Replacements in a nanobody against a family 13 glycosyl hydrolase

The starting design is a 113-residue nanobody set against a fungal glycosyl hydrolase family 13 catalytic domain-containing protein. All structures and binding effects here are computed, not measured.

Target: MTPPDSNYTTKKWWKEAIVYQIYPASFKSSKIGKDADGWGDVNGIIEKVPYLKNLGVDIIWLSPIYKSPQKDMGYDIANYKFIDPRYGTLSDVDHLIKALKDHGMKLMMDLVVNHTSDQHDWFLESAKSKCSPKRNWYIWKPPKGFDSTGKPVPPNNWAQILGDARSAWTWHEGTQEFYLTLFSPEQVDLNWENPELVSAVYDVMEFWLRRGVAGFRMDVINLISKDQSFPDAPILDPNSKYQPGEKFYTNGPRFHEFMHGIYDNVLSK

Starting nanobody: QVQLQESGGGLVQPGGSLRLSCAASGTDIRFNRMGWYRQAPGKERELVASIFGDRYTAYAESVEGRFTISRDNVKNTLYLQMNSLKPEDTAMYYCRDYLTNSWGQGTQVTVSS

Modelled complex:
């Protein structure tokens, strides 16, 4: 038995904590009759809090409920501080947090900060011009050149992580540069090398912590530090035009520095 | 040093099932893109299924609906559940870690009556 200590009961608690992941869209809907749309929502989760308590659940991990075009099941976030209307409102989340607390439970939100939706206001501003104050919040590179048909050539040969047939770089006609999209053309990688972007991420985390969120599950966080030379990947799949580039953007040189920064500037407070 | 060790292959009749395992050491498969490939005699190695993170999977058209890729993060082990096996699924099956471009030794799957 660990010694009873008023300063350390949380250590014993978290060692044995049961985390239950909820995929809000498929869990429980509070919408009935003509209002039913087949989607679960936050109020549906609230209705099940007593059930989850009786199961022995200590922590609810919610998959993303932020405003999103839903190109990647909510992981393509268009606004970190708004709730997608099909799931509910900020007030509904406040009620969920209170209901969980009343049952001795905690809320953990899913946080996606390697990339945003291409419909996020940050990206819309970044894409306005090369002189935008947010240009360097995302990763932009000029084309390597133009091919014999006049099409722009991406800065390197990296493939998207999913579906090896596509370049990781998406062309922006309006500013004549490519932007990095490791997952899909609709999900744009953020530039963690920019301290202003990093500060904006801290602000997002603080917003939710102030509302009573107990922590975050951080999606694909080991991709946030990338090799800044953006080198061509070795030819490993000879039948593919684009190659796996994982060694250049996974567990990158500043990854631990960025994680330490999150701890020092947000989580330690 | 990354090591990948496949197991679970064998001889099975058409329509049968097998579950392949790939035990990983020296790498944490929770965060890496991982894949299953297969190579039939006289053919090129082909992608069968891949997984990245906890929700991204992709399948070759020839196996979609029949095969399921998954992993056990506690055991650091990748799986391929193969149902409704057909003779054309006969091949050596390999596990791949994309981050390090590491491959296992392979496990043989043979589907014949």
């Amino acid at each position: 038995m660990t010694p009873p200590d008023s300063n350390y009961t949380t250590k014993k608690w978290w060692k044995e904590a049961i985390v239950y992941q909820i995929y809000p869209a498929s869990f429980k809907s509070s919408k009935i009759g003509k209002d039913a749309d087949g989607w679960g929502d936050v109020n549906g989760i609230i209705e099940k809090v007593p059930y989850l308590k009786n199961l022995g659940v200590d922590i609810i991990w919610l998959s993303p409920i932020y405003k999103s075009p839903q190109k990647d099941m909510g992981y393509d976030i268009a606004n970190y501080k708004f709730i997608d209307p099909r799931y509910g409102t900020l007030s509904d989340v406040d009620h969920l947090i209170k209901a969980l607390k009343d049952h001795g439970m905690k809320l953990m939100m899913d946080l996606v900060v390697n990339h945003t939706s291409d419909q996020h206001d940050w990206f819309l501003e970044s894409a306005k011009s090369k002189c935008s104050p947010k240009r360097n919040w995302y990763i932009w590179k000029p084309p390597k050149g133009f091919d014999s048909t006049g099409k722009p050539v991406p800065p390197n040969n990296w493939a998207q992580i999913l579906g090896d047939a596509r370049s990781a770089w998406t062309w922006h006609e309006g500013t004549q540069e490519f932007y990095l999209t490791l997952f899909s053309p609709e999900q744009v990688d953020l530039n963690w090398e920019n301290p202003e972007l990093v500060s904006a991420v801290y602000d997002v985390m603080e917003f939710w912590l102030r509302r009573g969120v107990a922590g975050f599950r951080m999606d694909v966080i080991n991709l946030i530090s990338k090799d800044q030379s953006f080198p061509d990947a070795p030819i490993l799949d000879p039948n593919s035009k684009y190659q796996p580039g994982e060694k250049f953007y996974t567990n990158g040189p500043r990854f631990h520095e960025f994680m330490h920064g999150i701890y020092d500037n947000v989580l330690s407070k | 040093q990354v090591q990948l060790q496949e197991s679970g292959g064998g001889l099975v009749q058409p329509g049968g099932s097998l579950r392949l395992s790939c035990a990983a050491s020296g790498t944490d498969i929770r965060f890496n893109r991982m894949g299953w490939y297969r190579q039939a005699p006289g053919k090129e190695r082909e992608l069968v299924a891949s997984i990245f993170g906890d929700r991204y999977t992709a399948y070759a058209e020839s196996v979609e609906g029949r095969f399921t890729i998954s992993r056990d993060n506690v055991k650091n082990t990748l799986y391929l559940q193969m149902n409704s096996l057909k003779p054309e699924d006969t091949a050596m099956y390999y596990c791949r870690d994309y981050l390090t471009n590491s491959w296992g030794q392979g496990t043989q799957v043979t589907v014949s009556s």

Numbering is sequential along each chain, not by antibody convention. The nanobody's CDR2 meets hydrophobic target residues I161, L162 and F183 and charged D72, R217 and D219. CDR1 reaches target I161 and E246, while CDR3 lies along the target from L236 to T250. Every replacement is made in the parent, the best nanobody so far.

1. Problem: F52 nestles among target I161, F183, V220 and L223, and D54 pairs with target R217. Do F52I and D54E leave predicted binding unchanged?

Solution: No, it goes down. E54 keeps the salt bridge, but I52 reaches only target I161. Lost hydrophobic contact is a plausible cause, though the replacements are not separated.

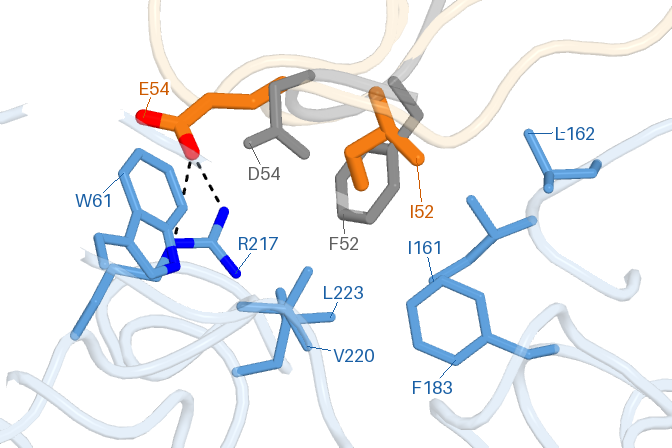
F52I and D54E near target I161, F183 and R217, with old side chains gray, new ones orange and target residues blue. In every panel, a dashed line is a polar contact in that particular model; some don't hold up in repeat predictions, and the text doesn't count them.

2. Problem: R33 hydrogen-bonds to the target's I161 backbone and pairs with its E246; S50 has no lasting contact. Would the R33N, S50N variant be preferred over the parent?

Solution: Yes, it is predicted to bind better and becomes the parent. N33 hydrogen-bonds to both old partners, while N50 bonds to the target backbone at I161 and G163 and touches L162. Short amides seem to suit this exposed backbone, though neither earns sole credit.

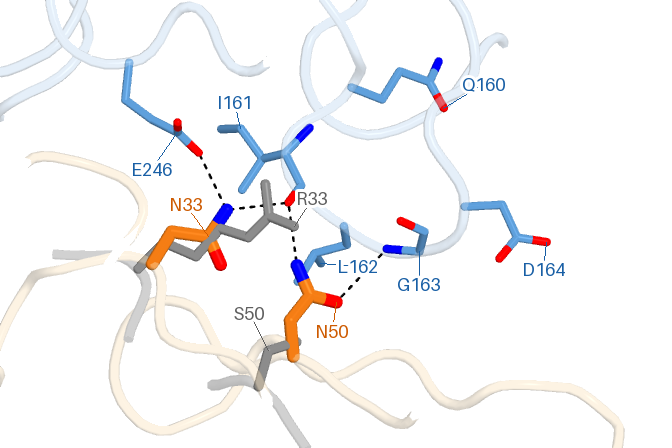
R33N and S50N near target I161, G163 and E246.

3. Problem: R55 forms a salt bridge with target D72 and rests against target Y75. Is R55L an upgrade or a downgrade?

Solution: A predicted downgrade. Leucine still touches Y75 but cannot pair with D72, which probably explains the loss.

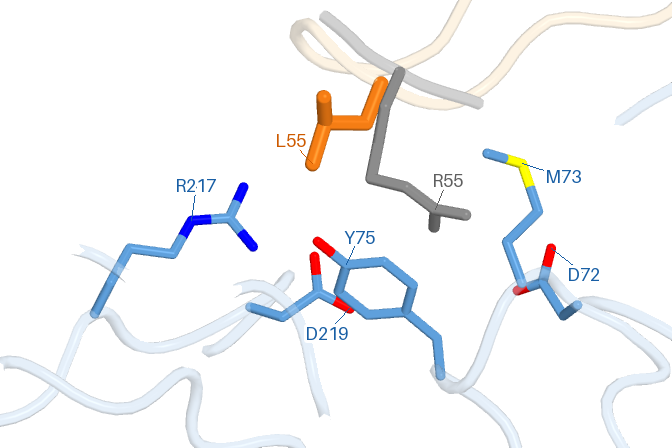
R55L near target D72 and Y75.

4. Problem: N33 bonds to target I161 and E246, and R55 pairs with target D72. What do N33V and R55L do to predicted affinity?

Solution: They lower it sharply, and no reliable pose emerges. R55L alone costs less, suggesting that valine, with no side-chain hydrogen bonds, adds to the damage.

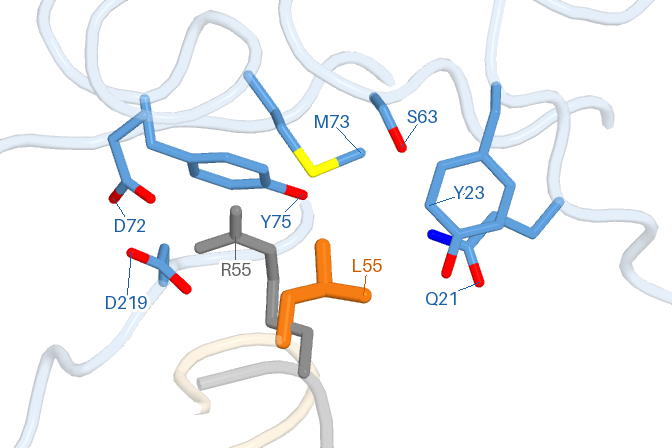
R55L near target D72, Y75 and D219.

5. Problem: F52 sits against target I161, F183, V220 and L223. Judge the F52W variant: does predicted binding drop?

Solution: Yes, steeply. Tryptophan keeps those neighbours and adds a hydrogen bond to target E246, so the contacts do not explain the result. The larger ring may fit poorly.

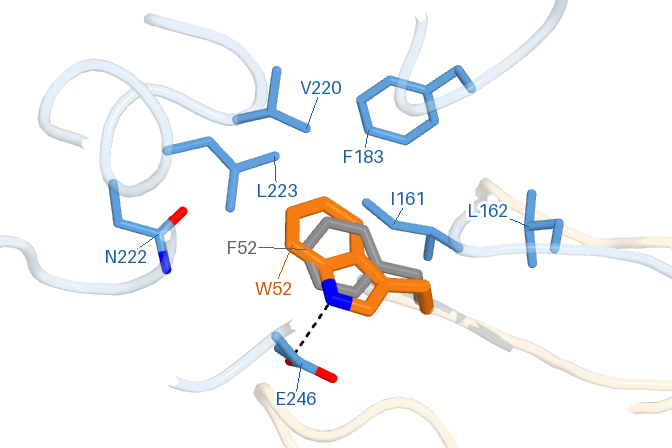
F52W near target I161, F183, L223 and E246.

6. Problem: N33 bonds to target I161 and E246, while I51 grazes target L162. Would N33F with I51L be expected to raise or lower binding?

Solution: Lower it, most likely by a lot. The complex cannot be modelled with confidence. Phenylalanine lacks the amide's hydrogen bonding, but I51L may contribute too.

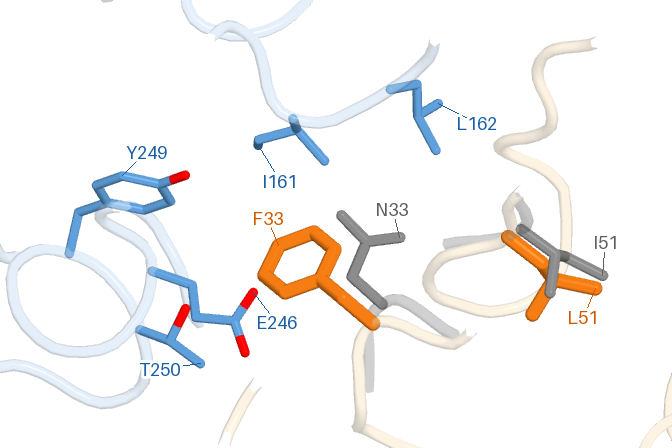
N33F and I51L near target I161, L162 and E246.

7. Problem: N101 lies against target L236. Does N101I leave predicted binding unchanged?

Solution: No, it goes up, and this variant becomes the parent. Isoleucine keeps the contact and plausibly suits a leucine neighbour better than an amide does. Nanobody R96 and L99 also regain their starting contacts with target D237 and T250, respectively.

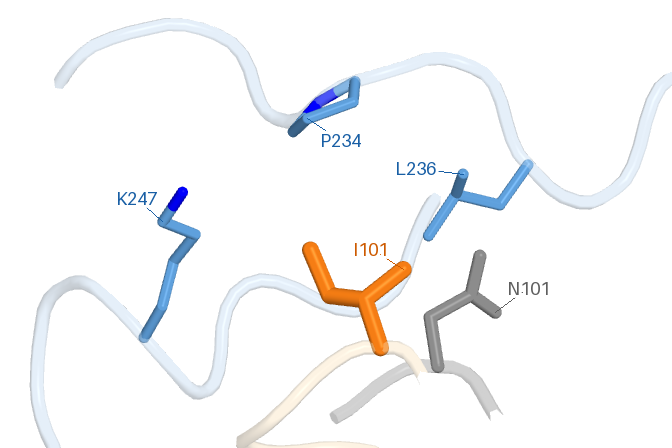
N101I near target P234, L236 and K247.

8. Problem: R55 engages target D72 and Y75. Would the R55T variant be preferred over the parent?

Solution: No, the parent is predicted to bind far better. Threonine only brushes target Y23, and the bridge from nanobody R96 to target D237 disappears. Apparently too short, threonine loses even the Y75 contact that leucine keeps.

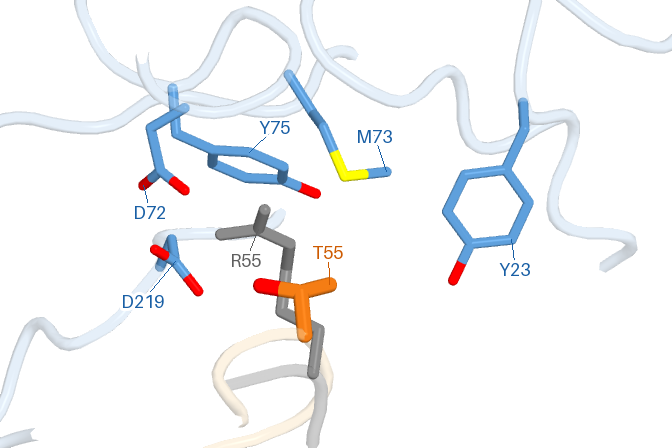
R55T near target Y23, D72 and Y75.

9. Problem: R55 engages target D72 and Y75, and Y98 touches target P244 and E246. Is R55T with Y98F an upgrade or a downgrade?

Solution: A large predicted downgrade. The nanobody shifts, T55 loses both partners and F98 retains only P244. Since R55T alone is also far worse, the effect of Y98F remains unclear.

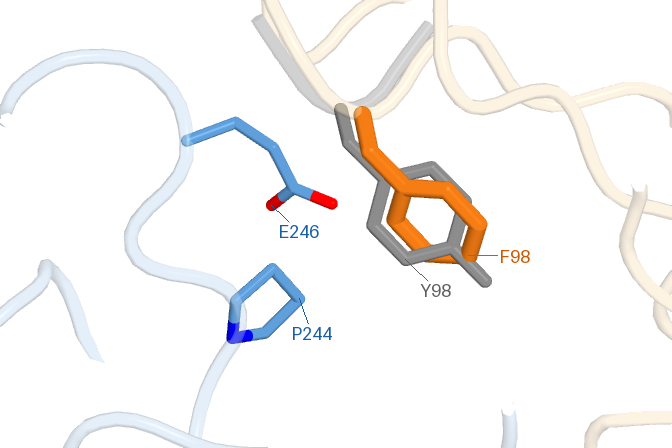
Y98F near target P244 and E246.

10. Problem: F52 occupies the hydrophobic patch around target F183, and Y98 touches target P244 and E246. What do F52L and Y98F do to predicted affinity?

Solution: They lower it greatly, leaving the placement uncertain. Leucine may underfill the patch, though the lost tyrosine hydroxyl could also matter.

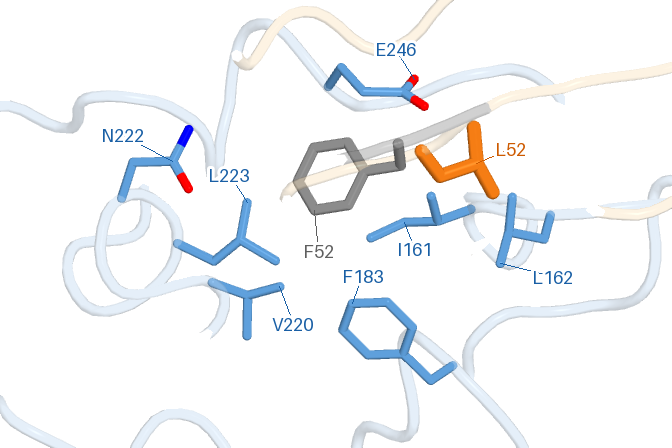
F52L, overlaid on the parent's pose, near target I161, F183 and V220.

11. Problem: T57 grazes target L162, and R96 pairs with target D237. Judge the T57I, R96V variant: does predicted binding drop?

Solution: No, it climbs, making this the parent. I57 still only skims L162, while V96 and nanobody W103 now meet target L236, and nanobody I101 reaches target P234. This hydrophobic cluster may outweigh the lost salt bridge, although T57I could share the credit.

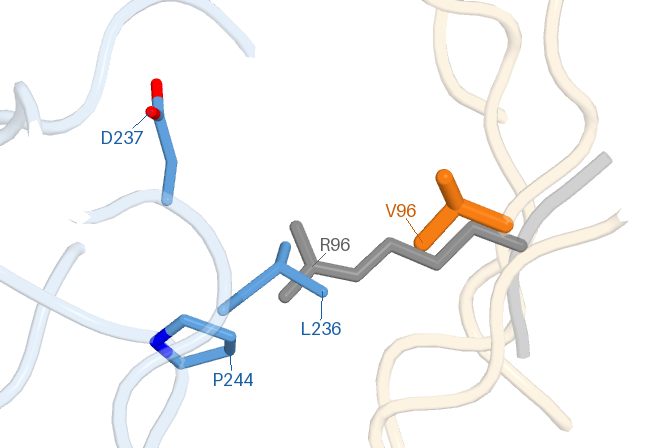
R96V near target L236, D237 and P244.

12. Problem: N50 bonds to the target's I161 and G163 backbone; Y56 touches target L162, F183 and V220 and hydrogen-bonds to D219. Would N50G with Y56L be expected to raise or lower binding?

Solution: Lower it, probably severely. No dependable pose is found. Both replacements remove hydrogen-bonding groups, so either could be responsible.

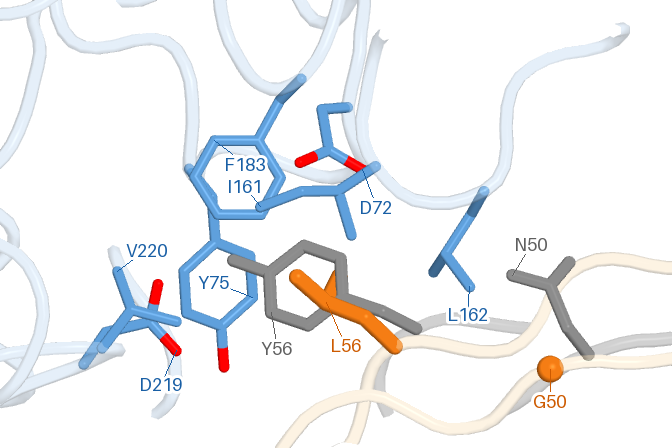
N50G and Y56L near target I161, F183 and D219.

13. Problem: R55 pairs with target D72, and Y56 lies between target L162, F183 and D219. Do R55Q and Y56K leave predicted binding unchanged?

Solution: No, it falls sharply, with no trustworthy pose. Moving the positive charge one position along apparently cannot make up for losing both arginine and the aromatic ring.

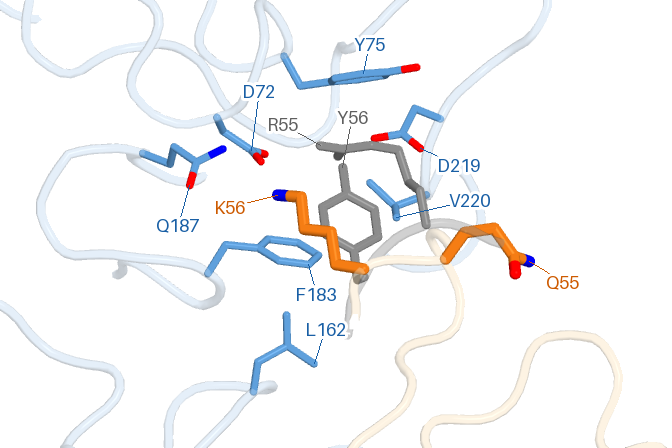
R55Q and Y56K, overlaid on the parent's pose, near target D72, F183 and D219.

14. Problem: N33 bonds to target I161 and E246, and A58 touches target L162. Would the N33Y, A58Q variant be preferred over the parent?

Solution: No, the parent is strongly favored in the prediction. Y33 still bonds to both partners and Q58 bonds to the target's G163 backbone, but nanobody N50 loses target I161 and L162. The bulkier side chains may disturb that fit.

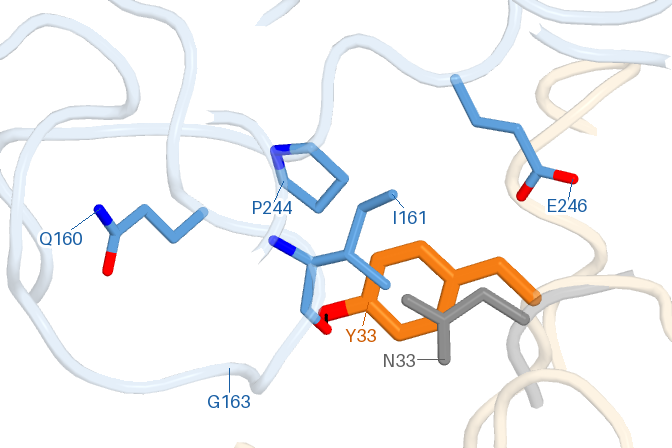
N33Y near target I161, P244 and E246.

15. Problem: R55 engages target D72 and Y75, while Y98 now touches target L236 and P244. Is R55I with Y98V an upgrade or a downgrade?

Solution: A large predicted downgrade, without a settled pose. Losing arginine's charge fits the earlier results, and valine may also offer too little surface.

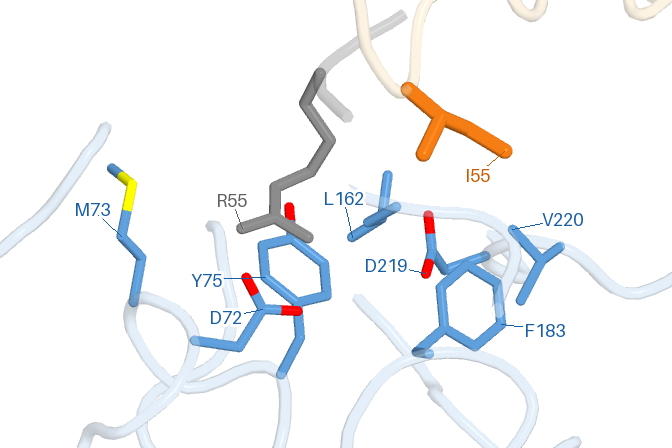
R55I near target D72, Y75 and D219.

16. Problem: F52 and Y56 both rest against target F183, and Y56 bonds to target D219. What do F52E and Y56W do to predicted affinity?

Solution: They lower it markedly, and the docking is unresolved. Glutamate would bring charge into a hydrophobic patch, while tryptophan lacks tyrosine's hydroxyl; either could hurt.

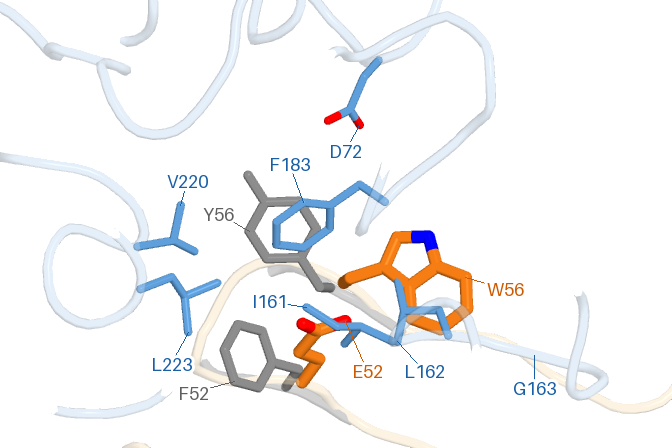
F52E and Y56W, overlaid on the parent's pose, near target I161, F183 and V220.

17. Problem: N50 bonds to the target's I161 and G163 backbone, and F52 covers the patch around target F183. Judge the N50S, F52L variant: does predicted binding drop?

Solution: Yes, heavily. S50 makes no lasting contact, L52 reaches only target I161, and the nanobody shifts, breaking the bridge from its D54 to target R217. The smaller side chains seem to anchor CDR2 poorly.

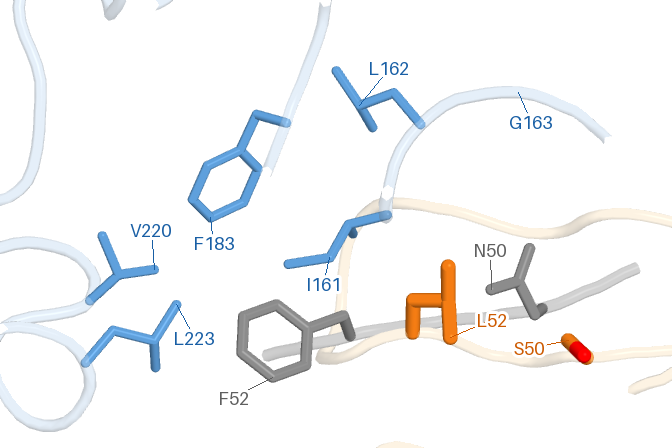
N50S and F52L near target I161, G163 and F183.

The best design is variant 11, carrying R33N, S50N, T57I, R96V and N101I. It is predicted to bind far better than the start, with a confidently modelled interface.

Final nanobody: QVQLQESGGGLVQPGGSLRLSCAASGTDIRFNNMGWYRQAPGKERELVANIFGDRYIAYAESVEGRFTISRDNVKNTLYLQMNSLKPEDTAMYYCVDYLTISWGQGTQVTVSS

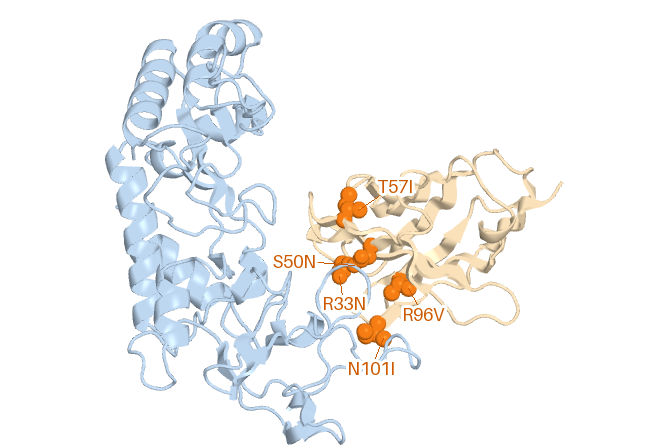
The final complex, with the target pale blue, the nanobody pale orange and side chains that differ from the start as orange spheres.

The predictions favor a binder anchored by CDR2: phenylalanine at 52 for the patch around target F183, arginine at 55 for target D72 and Y75, and tyrosine at 56 for target L162 and D219, with D54 pairing with target R217. They favor asparagines at 33 and 50, facing target E246 and the backbone at I161 and G163, and aliphatic side chains at 96 and 101 around target L236. They disfavor resizing F52, removing the charge at 55 or placing aromatics at 33. Only positions 52, 55 and 101 are changed singly, so the other preferences are less certain.